Client: The target is a DUF4248 domain-containing protein from Bacteroides: MREEEMTEHPFELRSYGKRELAAKYNPRISADSAVKMLNRWIKMKPGLSEALEKTGLNPRAKCYTPAQVRLIVEALGAP

My starting antibody Fv is: VH: EVQLVESGGGLVQPGGSLRLSCAASGFTISYSAIHWVRQAPGKGLEWVASIYPDSGNTYYADSVKGRFTISADTSKNTAYLQMNSLRAEDTAVYYCARRRSPALDYWGQGTLVTVSS VL: DIQMTQSPSSLSASVGDRVTITCRASQRVDLDDFLAWYQQKPGKAPKLLIYSLSILQSGVPSRFSGSRSGTDFTLTISSLQPEDFATYYCQQDLSGNGFTFGQGTKVEIK

Folding the sequences together gives this model.
């Protein structure tokens, strides 16, 4: 009866698949739609696209590096 | 479970200084943006400053630039707002708040700063 | 920078009334995912009600809803309850690293 209740899942600063991270932000829609929404949010946040480009973001990459994930969550908040 | 507790408010004369603390529990501030938002008596909410403790990046409203400094000590899970050169218009309740999934989902109780002769 | 103008500044209403509060953005920008509403009672900190235009924060009653028509963002309380007499703020989070709040709407008992 001691309330050992659910704690928040801690956000881990690590590499994420683009679909994996997008699904954390929008878990109730398809992964394809979630990726499109995350890409739109990145484009809309002032300076975020430019900051990601400076890290060497490859448009064809399937993952974000930890440095790229840091930039995203700083701009958008953790999912 | 998640809590933010502000402290350090009080009465101070114009030109004086105060340091506010925002102690966090139930989460680590390392990867969470911490924001200070103030509210003058009978007025609305005004963003003041933000810190992103992992990167160390800080941001300030134009009204406080050069006078206020936000900082964090991740080993104490605490953010701080150093307020210098205080003016009467800085009189407000100062809240700290956590940003998560583009909203301020948890707020502290606030600490009152009164700048008066 | 994007300014949010709330209307009305205050309103009086009775328990059971449908209440509508509007925030208008100063620029035509798709703020939907970055638009939030907060409730604040006297002497208390603001409390998050709605984020991303229309998503209710955990524990918020279903009588609260959010929507958009053009540049007007709307908080609706379908049937006002005694605990809903408070001041409401909209907030946008698309302006870089800061937040812009509306000036607030006070909902008072008639």
């Amino acid at each position: 009866m001691r309330e050992e209740e659910m704690t928040e899942h801690p956000f881990e600063l690590r590499s994420y698949g683009k679909r994996e991270l997008a699904a954390k932000y929008n878990p109730r829609i398809s992964a394809d739609s979630a990726v499109k929404m995350l890409n739109r949010w990145i484009k809309m946040k002032p300076g975020l696209s430019e900051a990601l480009e400076k890290t060497g973001l490859n448009p064809r990459a399937k993952c974000y590096t930890p440095a790229q994930v840091r930039l995203i969550v700083e701009a958008l908040g953790a999912p | 479970e998640v809590q933010l507790v502000e402290s350090g408010g009080g009465l101070v004369q114009p030109g004086g200084s105060l340091r506010l603390s925002c102690a966090a529990s139930g989460f680590t501030i390392s990867y969470s943006a911490i924001h200070w938002v103030r509210q003058a008596p009978g007025k609305g909410l005004e963003w003041v400053a933000s810190i992103y403790p992992d990167s160390g990046n800080t941001y300030y409203a134009d009204s406080v630039k050069g006078r206020f400094t936000i900082s964090a000590d991740t080993s104490k899970n605490t953010a701080y707002l150093q307020m210098n050169s205080l003016r009467a218009e800085d009189t407000a309740v100062y809240y700290c708040a956590r940003r998560r999934s583009p909203a301020l989902d948890y707020w502290g109780q606030g600490t009152l700063v009164t700048v008066s002769s | 920078d994007i300014q949010m103008t709330q209307s009305p500044s205050s309103l009086s209403a009775s328990v059971g009334d449908r209440v509508t509060i509007t925030c208008r953005a100063s620029q035509r920008v798709d703020l939907d995912d970055f638009l939030a509403w907060y409730q604040q009672k006297p002497g208390k900190a603001p409390k998050l009600l709605i984020y991303s235009l229309s998503i209710l924060q955990s524990g918020v009653p279903s009588r609260f809803s959010g929507s958009r028509s053009g540049t007007d963002f709307t908080l609706t309380i379908s049937s006002l309850q005694p605990e809903d007499f408070a001041t409401y703020y909209c907030q946008q989070d698309l302006s870089g690293n800061g937040f812009t709040f509306g000036q607030g709407t006070k909902v008072e008992i008639k």

Where does it sit?

Consultant: Every structure and outcome here is computed, not measured. Numbering runs sequentially along each chain. The heavy chain meets target Glu8, Phe11 and Leu13, plus a helix carrying Arg70 and Glu74. The light chain covers target Arg40, Trp41, Met44 and Lys45. Each mutant is compared with the parent, the best design so far.

Client: What does heavy Tyr52Phe do in CDR-H2?

Consultant: It is predicted to boost binding and becomes the parent. The ring still rests on target Glu74 and now reaches Val73. Removing the hydroxyl may let it settle against that nonpolar side chain.

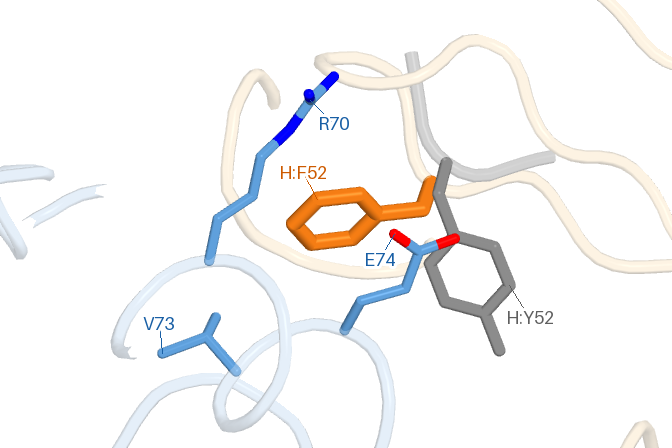
Heavy Tyr52Phe, old side chain gray and new orange, with target Arg70, Val73 and Glu74 in blue. These views use one predicted model apiece and draw its polar contacts as dashes; only those that persist from model to model count as bonds in the text.

Client: And heavy Arg99Ile in CDR-H3?

Consultant: A predicted loss, so the parent stays. Although close to the target's positive Lys45, arginine hydrogen-bonds to the Ala75 backbone and lies against Leu76. Isoleucine only grazes this area, and heavy Phe52 and Asn57 lose target Val73 and Glu74, respectively.

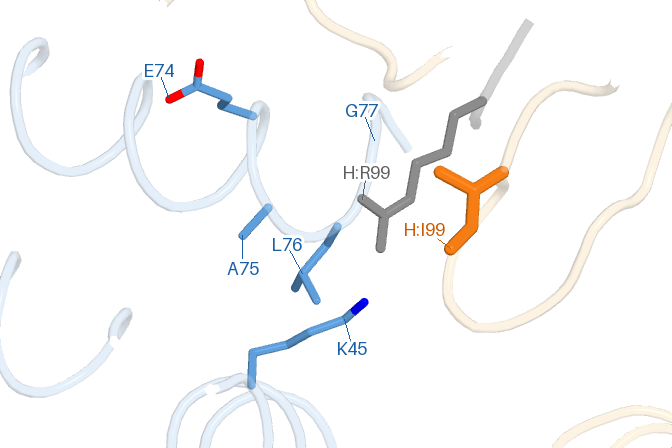
Heavy Arg99Ile near target Lys45, Ala75 and Leu76.

Client: What about heavy Asp54Leu in CDR-H2?

Consultant: It is computed to be unfavorable and is dropped. Leucine packs against target Leu13 and Arg70 and keeps the backbone hydrogen bond to Arg70, but gives up the salt bridge. Heavy Phe52 and Asn57 also lose packing. In this parent, the new contacts apparently fail to compensate.

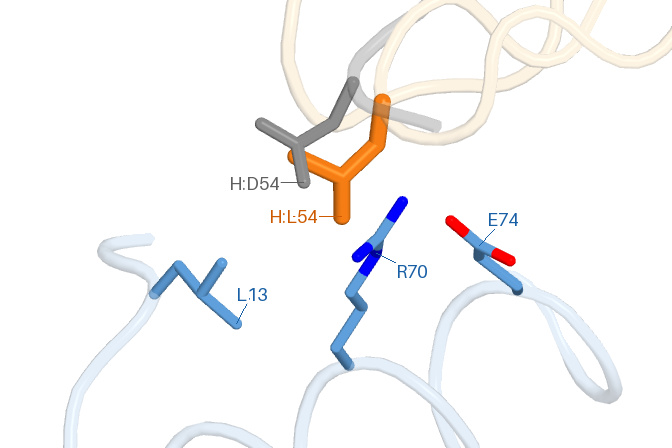
Heavy Asp54Leu with target Leu13, Arg70 and Glu74.

Client: Heavy Tyr59Asp, in the same loop?

Consultant: It is predicted to be harmless, though with no gain to carry forward. Tyrosine only brushes target Glu74 and aspartate makes no lasting contact, so little seems at stake.

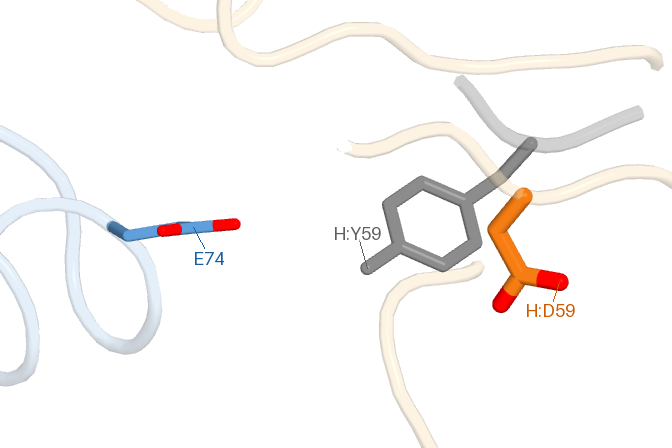
Heavy Tyr59Asp with target Glu74.

Client: How does heavy Asp54Arg/light Ser95Ala fare?

Consultant: It is predicted to diminish binding, and neither mutation is kept. The salt bridge to target Arg70 becomes a meeting of positive charges, and heavy Asn57 loses its hydrogen bond to Glu74, although new backbone bonds form near the target's N-terminus. In CDR-L3, alanine loses only a faint touch on target Lys45. Repulsion is a plausible cause, but the mutations are not separated.

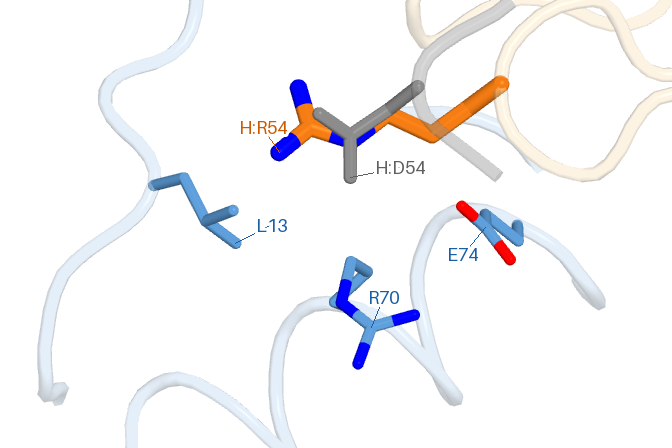
Heavy Asp54Arg with target Leu13, Arg70 and Glu74.

Client: And heavy Arg99Val?

Consultant: A predicted loss, so arginine stays. Valine merely skims target Gly77, without the Ala75 bond or Leu76 packing. Like isoleucine, it probably lacks the reach and hydrogen-bond donors this spot suits.

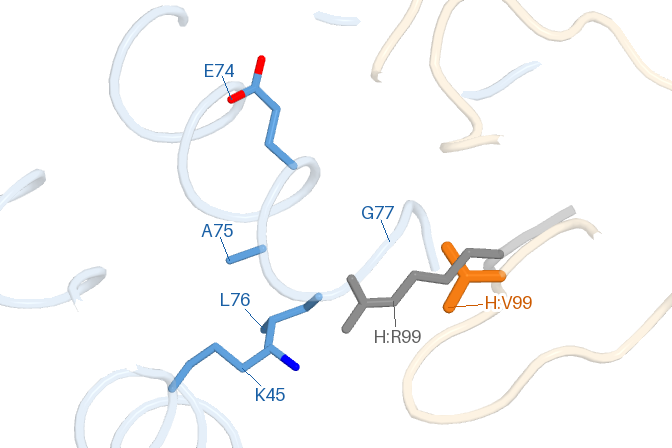
Heavy Arg99Val near target Ala75, Leu76 and Gly77.

Client: What about heavy Arg98Trp/Ser101Phe in CDR-H3?

Consultant: Predicted binding is about unchanged, and the parent stands. Tryptophan forfeits the salt bridge to target Glu8. Phenylalanine keeps serine's contacts with target Tyr25, Leu76 and Ala78 and adds Trp41. A loss and a gain may cancel.

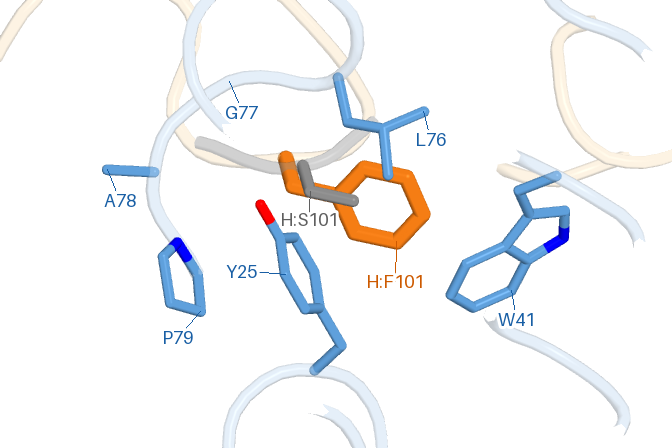
Heavy Ser101Phe among target Tyr25, Trp41, Leu76 and Ala78.

Client: Heavy Asp54Lys?

Consultant: It is predicted to be harmful and is set aside. Both the salt bridge and the backbone bond to target Arg70 vanish, and heavy Asn57 lets go of Glu74. As with arginine, a positive charge seems poorly suited beside Arg70.

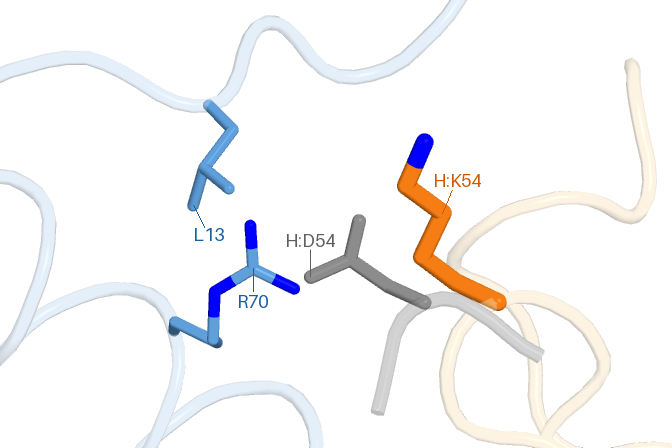
Heavy Asp54Lys with target Leu13 and Arg70.

Client: What does light Gly96Phe do in CDR-L3?

Consultant: It is computed to be neutral and is not kept. The ring lies against target Pro46, which glycine hardly reaches, but this extra packing brings no evident benefit.

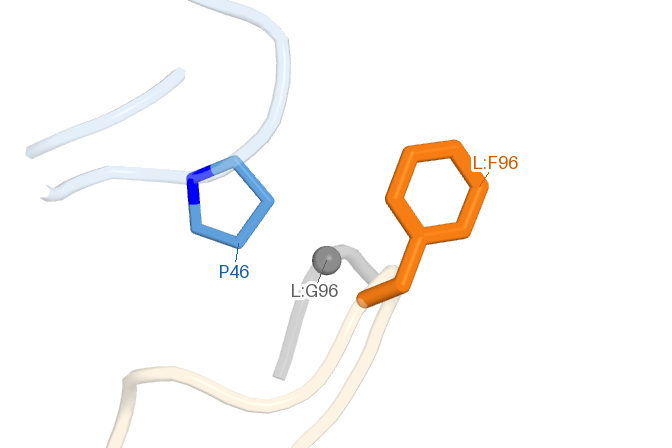
Light Gly96Phe with target Pro46.

Client: And heavy Asn57Leu/light Leu94Val?

Consultant: The pair is computed to be unfavorable, so the parent remains. In CDR-H2, leucine still touches target Glu74 but cannot hydrogen-bond to its carboxylate. In CDR-L3, the shorter valine nearly loses target Met44. Either change could be responsible.

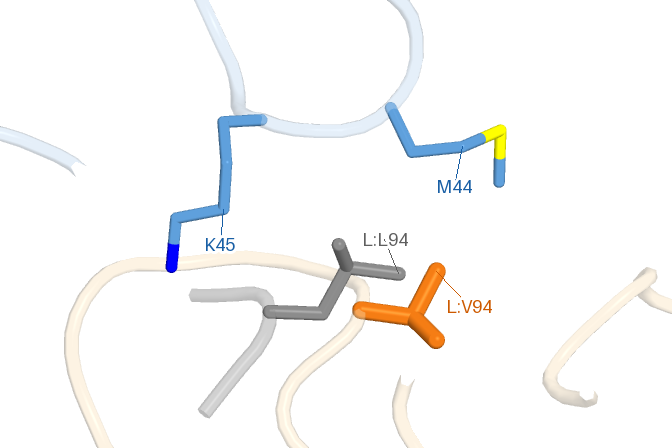
Light Leu94Val near target Met44 and Lys45.

Client: How about heavy Tyr31Leu/light Phe34Glu, in CDR-H1 and CDR-L1?

Consultant: A large predicted loss, and both are discarded. The mutant cannot be placed reliably on the target, so its contacts are unknown. In the parent, the tyrosine covers target Phe11 and Leu13, and the phenylalanine covers Trp41, Met44 and Lys45. Removing both rings and putting a charge on a largely nonpolar patch may undo the anchoring, though neither mutation can be blamed alone.

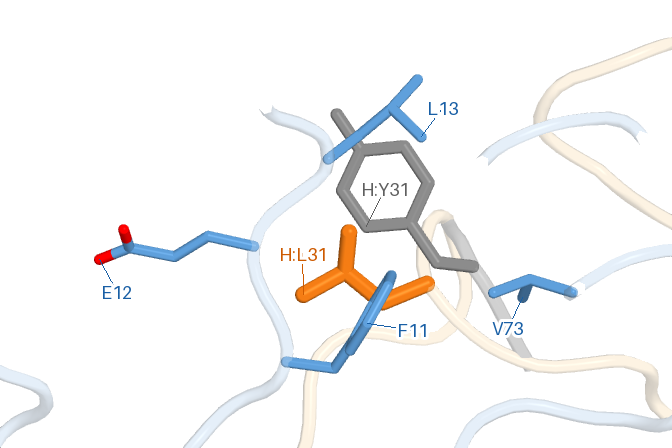
Heavy Tyr31Leu, laid onto the parent's pose, with target Phe11 and Leu13.

Client: Heavy Asp54Glu/light Gly96Tyr?

Consultant: It is predicted to be harmless, without replacing the parent. Glutamate keeps the salt bridge to target Arg70 but not the backbone bond, and tyrosine finds no stable partner. Retaining the negative charge may be enough here.

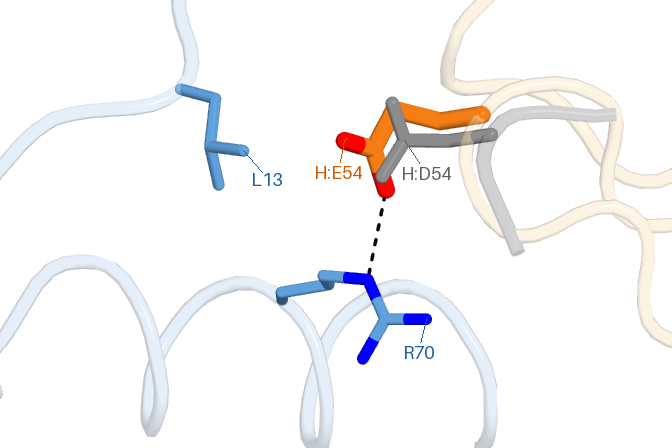
Heavy Asp54Glu with target Leu13 and Arg70.

Client: What about heavy Ala33Arg/Ser101Arg?

Consultant: A predicted gain, and this mutant becomes the parent. In CDR-H1, where alanine has no regular contact, arginine forms a salt bridge to target Glu74. Heavy Arg101 keeps the packing against target Tyr25 and the backbone bond to Ala78, but loses Leu76. The new charge pair is an appealing explanation, though no mutant isolates it.

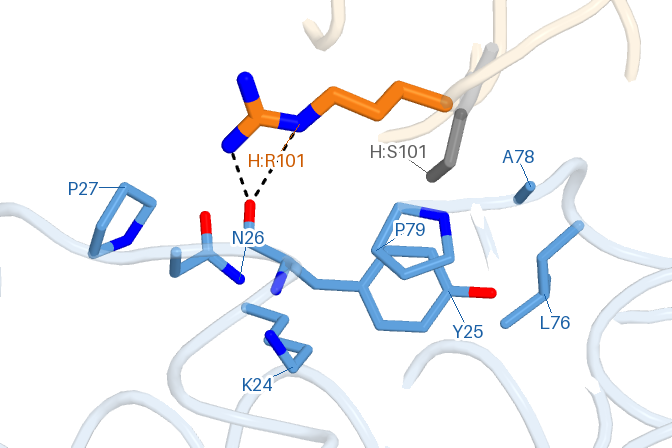
Heavy Ser101Arg among target Tyr25, Leu76 and Ala78.

Client: And heavy Pro102Leu in CDR-H3?

Consultant: It is predicted to be helpful and is carried forward. Proline makes no persistent contact, whereas leucine nestles against target Trp41 and Leu76 and forms a backbone hydrogen bond with Leu76. Replacing proline frees a backbone NH and may let the loop adjust. Heavy Arg101 also gains a bond to the target's Lys24 backbone. These gains apparently outweigh losses such as light Asp33's hydrogen bond to target Trp41 and light Leu94's contact with Met44.

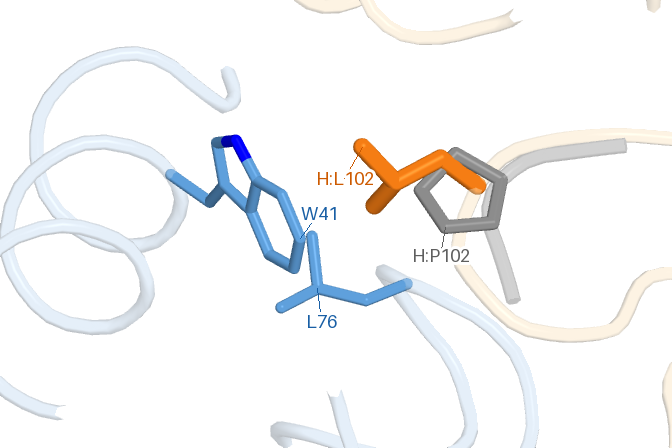
Heavy Pro102Leu with target Trp41 and Leu76.

Client: What does heavy Asp54Tyr do?

Consultant: Predicted binding stays about level, so aspartate remains. Tyrosine trades the salt bridge and backbone bond to target Arg70 for packing against Leu13 and Arg70, and heavy Phe52 now touches Arg70 too. Packing may therefore substitute for charge, although leucine does not manage that in the earlier parent.

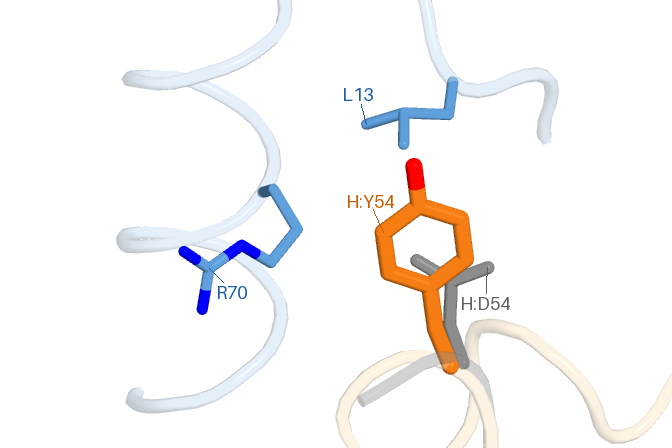
Heavy Asp54Tyr with target Leu13 and Arg70.

Client: Which design comes out best?

Consultant: Heavy Ala33Arg/Tyr52Phe/Ser101Arg/Pro102Leu, with the light chain unchanged. It shows a large predicted gain over the start and a confidently modelled interface. Its sequence is: VH: EVQLVESGGGLVQPGGSLRLSCAASGFTISYSRIHWVRQAPGKGLEWVASIFPDSGNTYYADSVKGRFTISADTSKNTAYLQMNSLRAEDTAVYYCARRRRLALDYWGQGTLVTVSS VL: DIQMTQSPSSLSASVGDRVTITCRASQRVDLDDFLAWYQQKPGKAPKLLIYSLSILQSGVPSRFSGSRSGTDFTLTISSLQPEDFATYYCQQDLSGNGFTFGQGTKVEIK

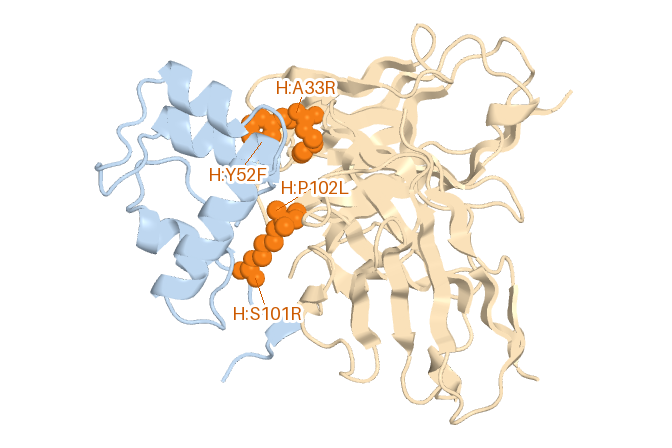
The final complex, target pale blue and binder pale orange, with side chains that differ from the start as orange spheres.

Client: So what does this target want from a binder?

Consultant: The predictions favor aromatic rings on its nonpolar patches: heavy Tyr31 on target Phe11 and Leu13, heavy Phe52 on Val73, and light Phe34 on Trp41 and Met44. Heavy Leu102 adds an aliphatic side chain against target Trp41 and Leu76.

Around these, they favor complementary polar groups. Target Glu74 takes heavy Arg33, Ser55 and Asn57, and target Glu8 takes heavy Arg98 and Arg100. Light Asp33 and Asp93 pair with target Arg40 and Lys45. Heavy Arg101 bonds to the target's backbone, though its benefit is seen only together with Arg33. Facing target Arg70, heavy position 54 suits an acid, or tyrosine in the final setting.

They disfavor a positive charge or leucine at heavy 54, and short branched side chains in place of heavy Arg99. They also argue against combining heavy Asn57Leu with light Leu94Val, and most strongly against replacing the rings of heavy Tyr31 and light Phe34 together.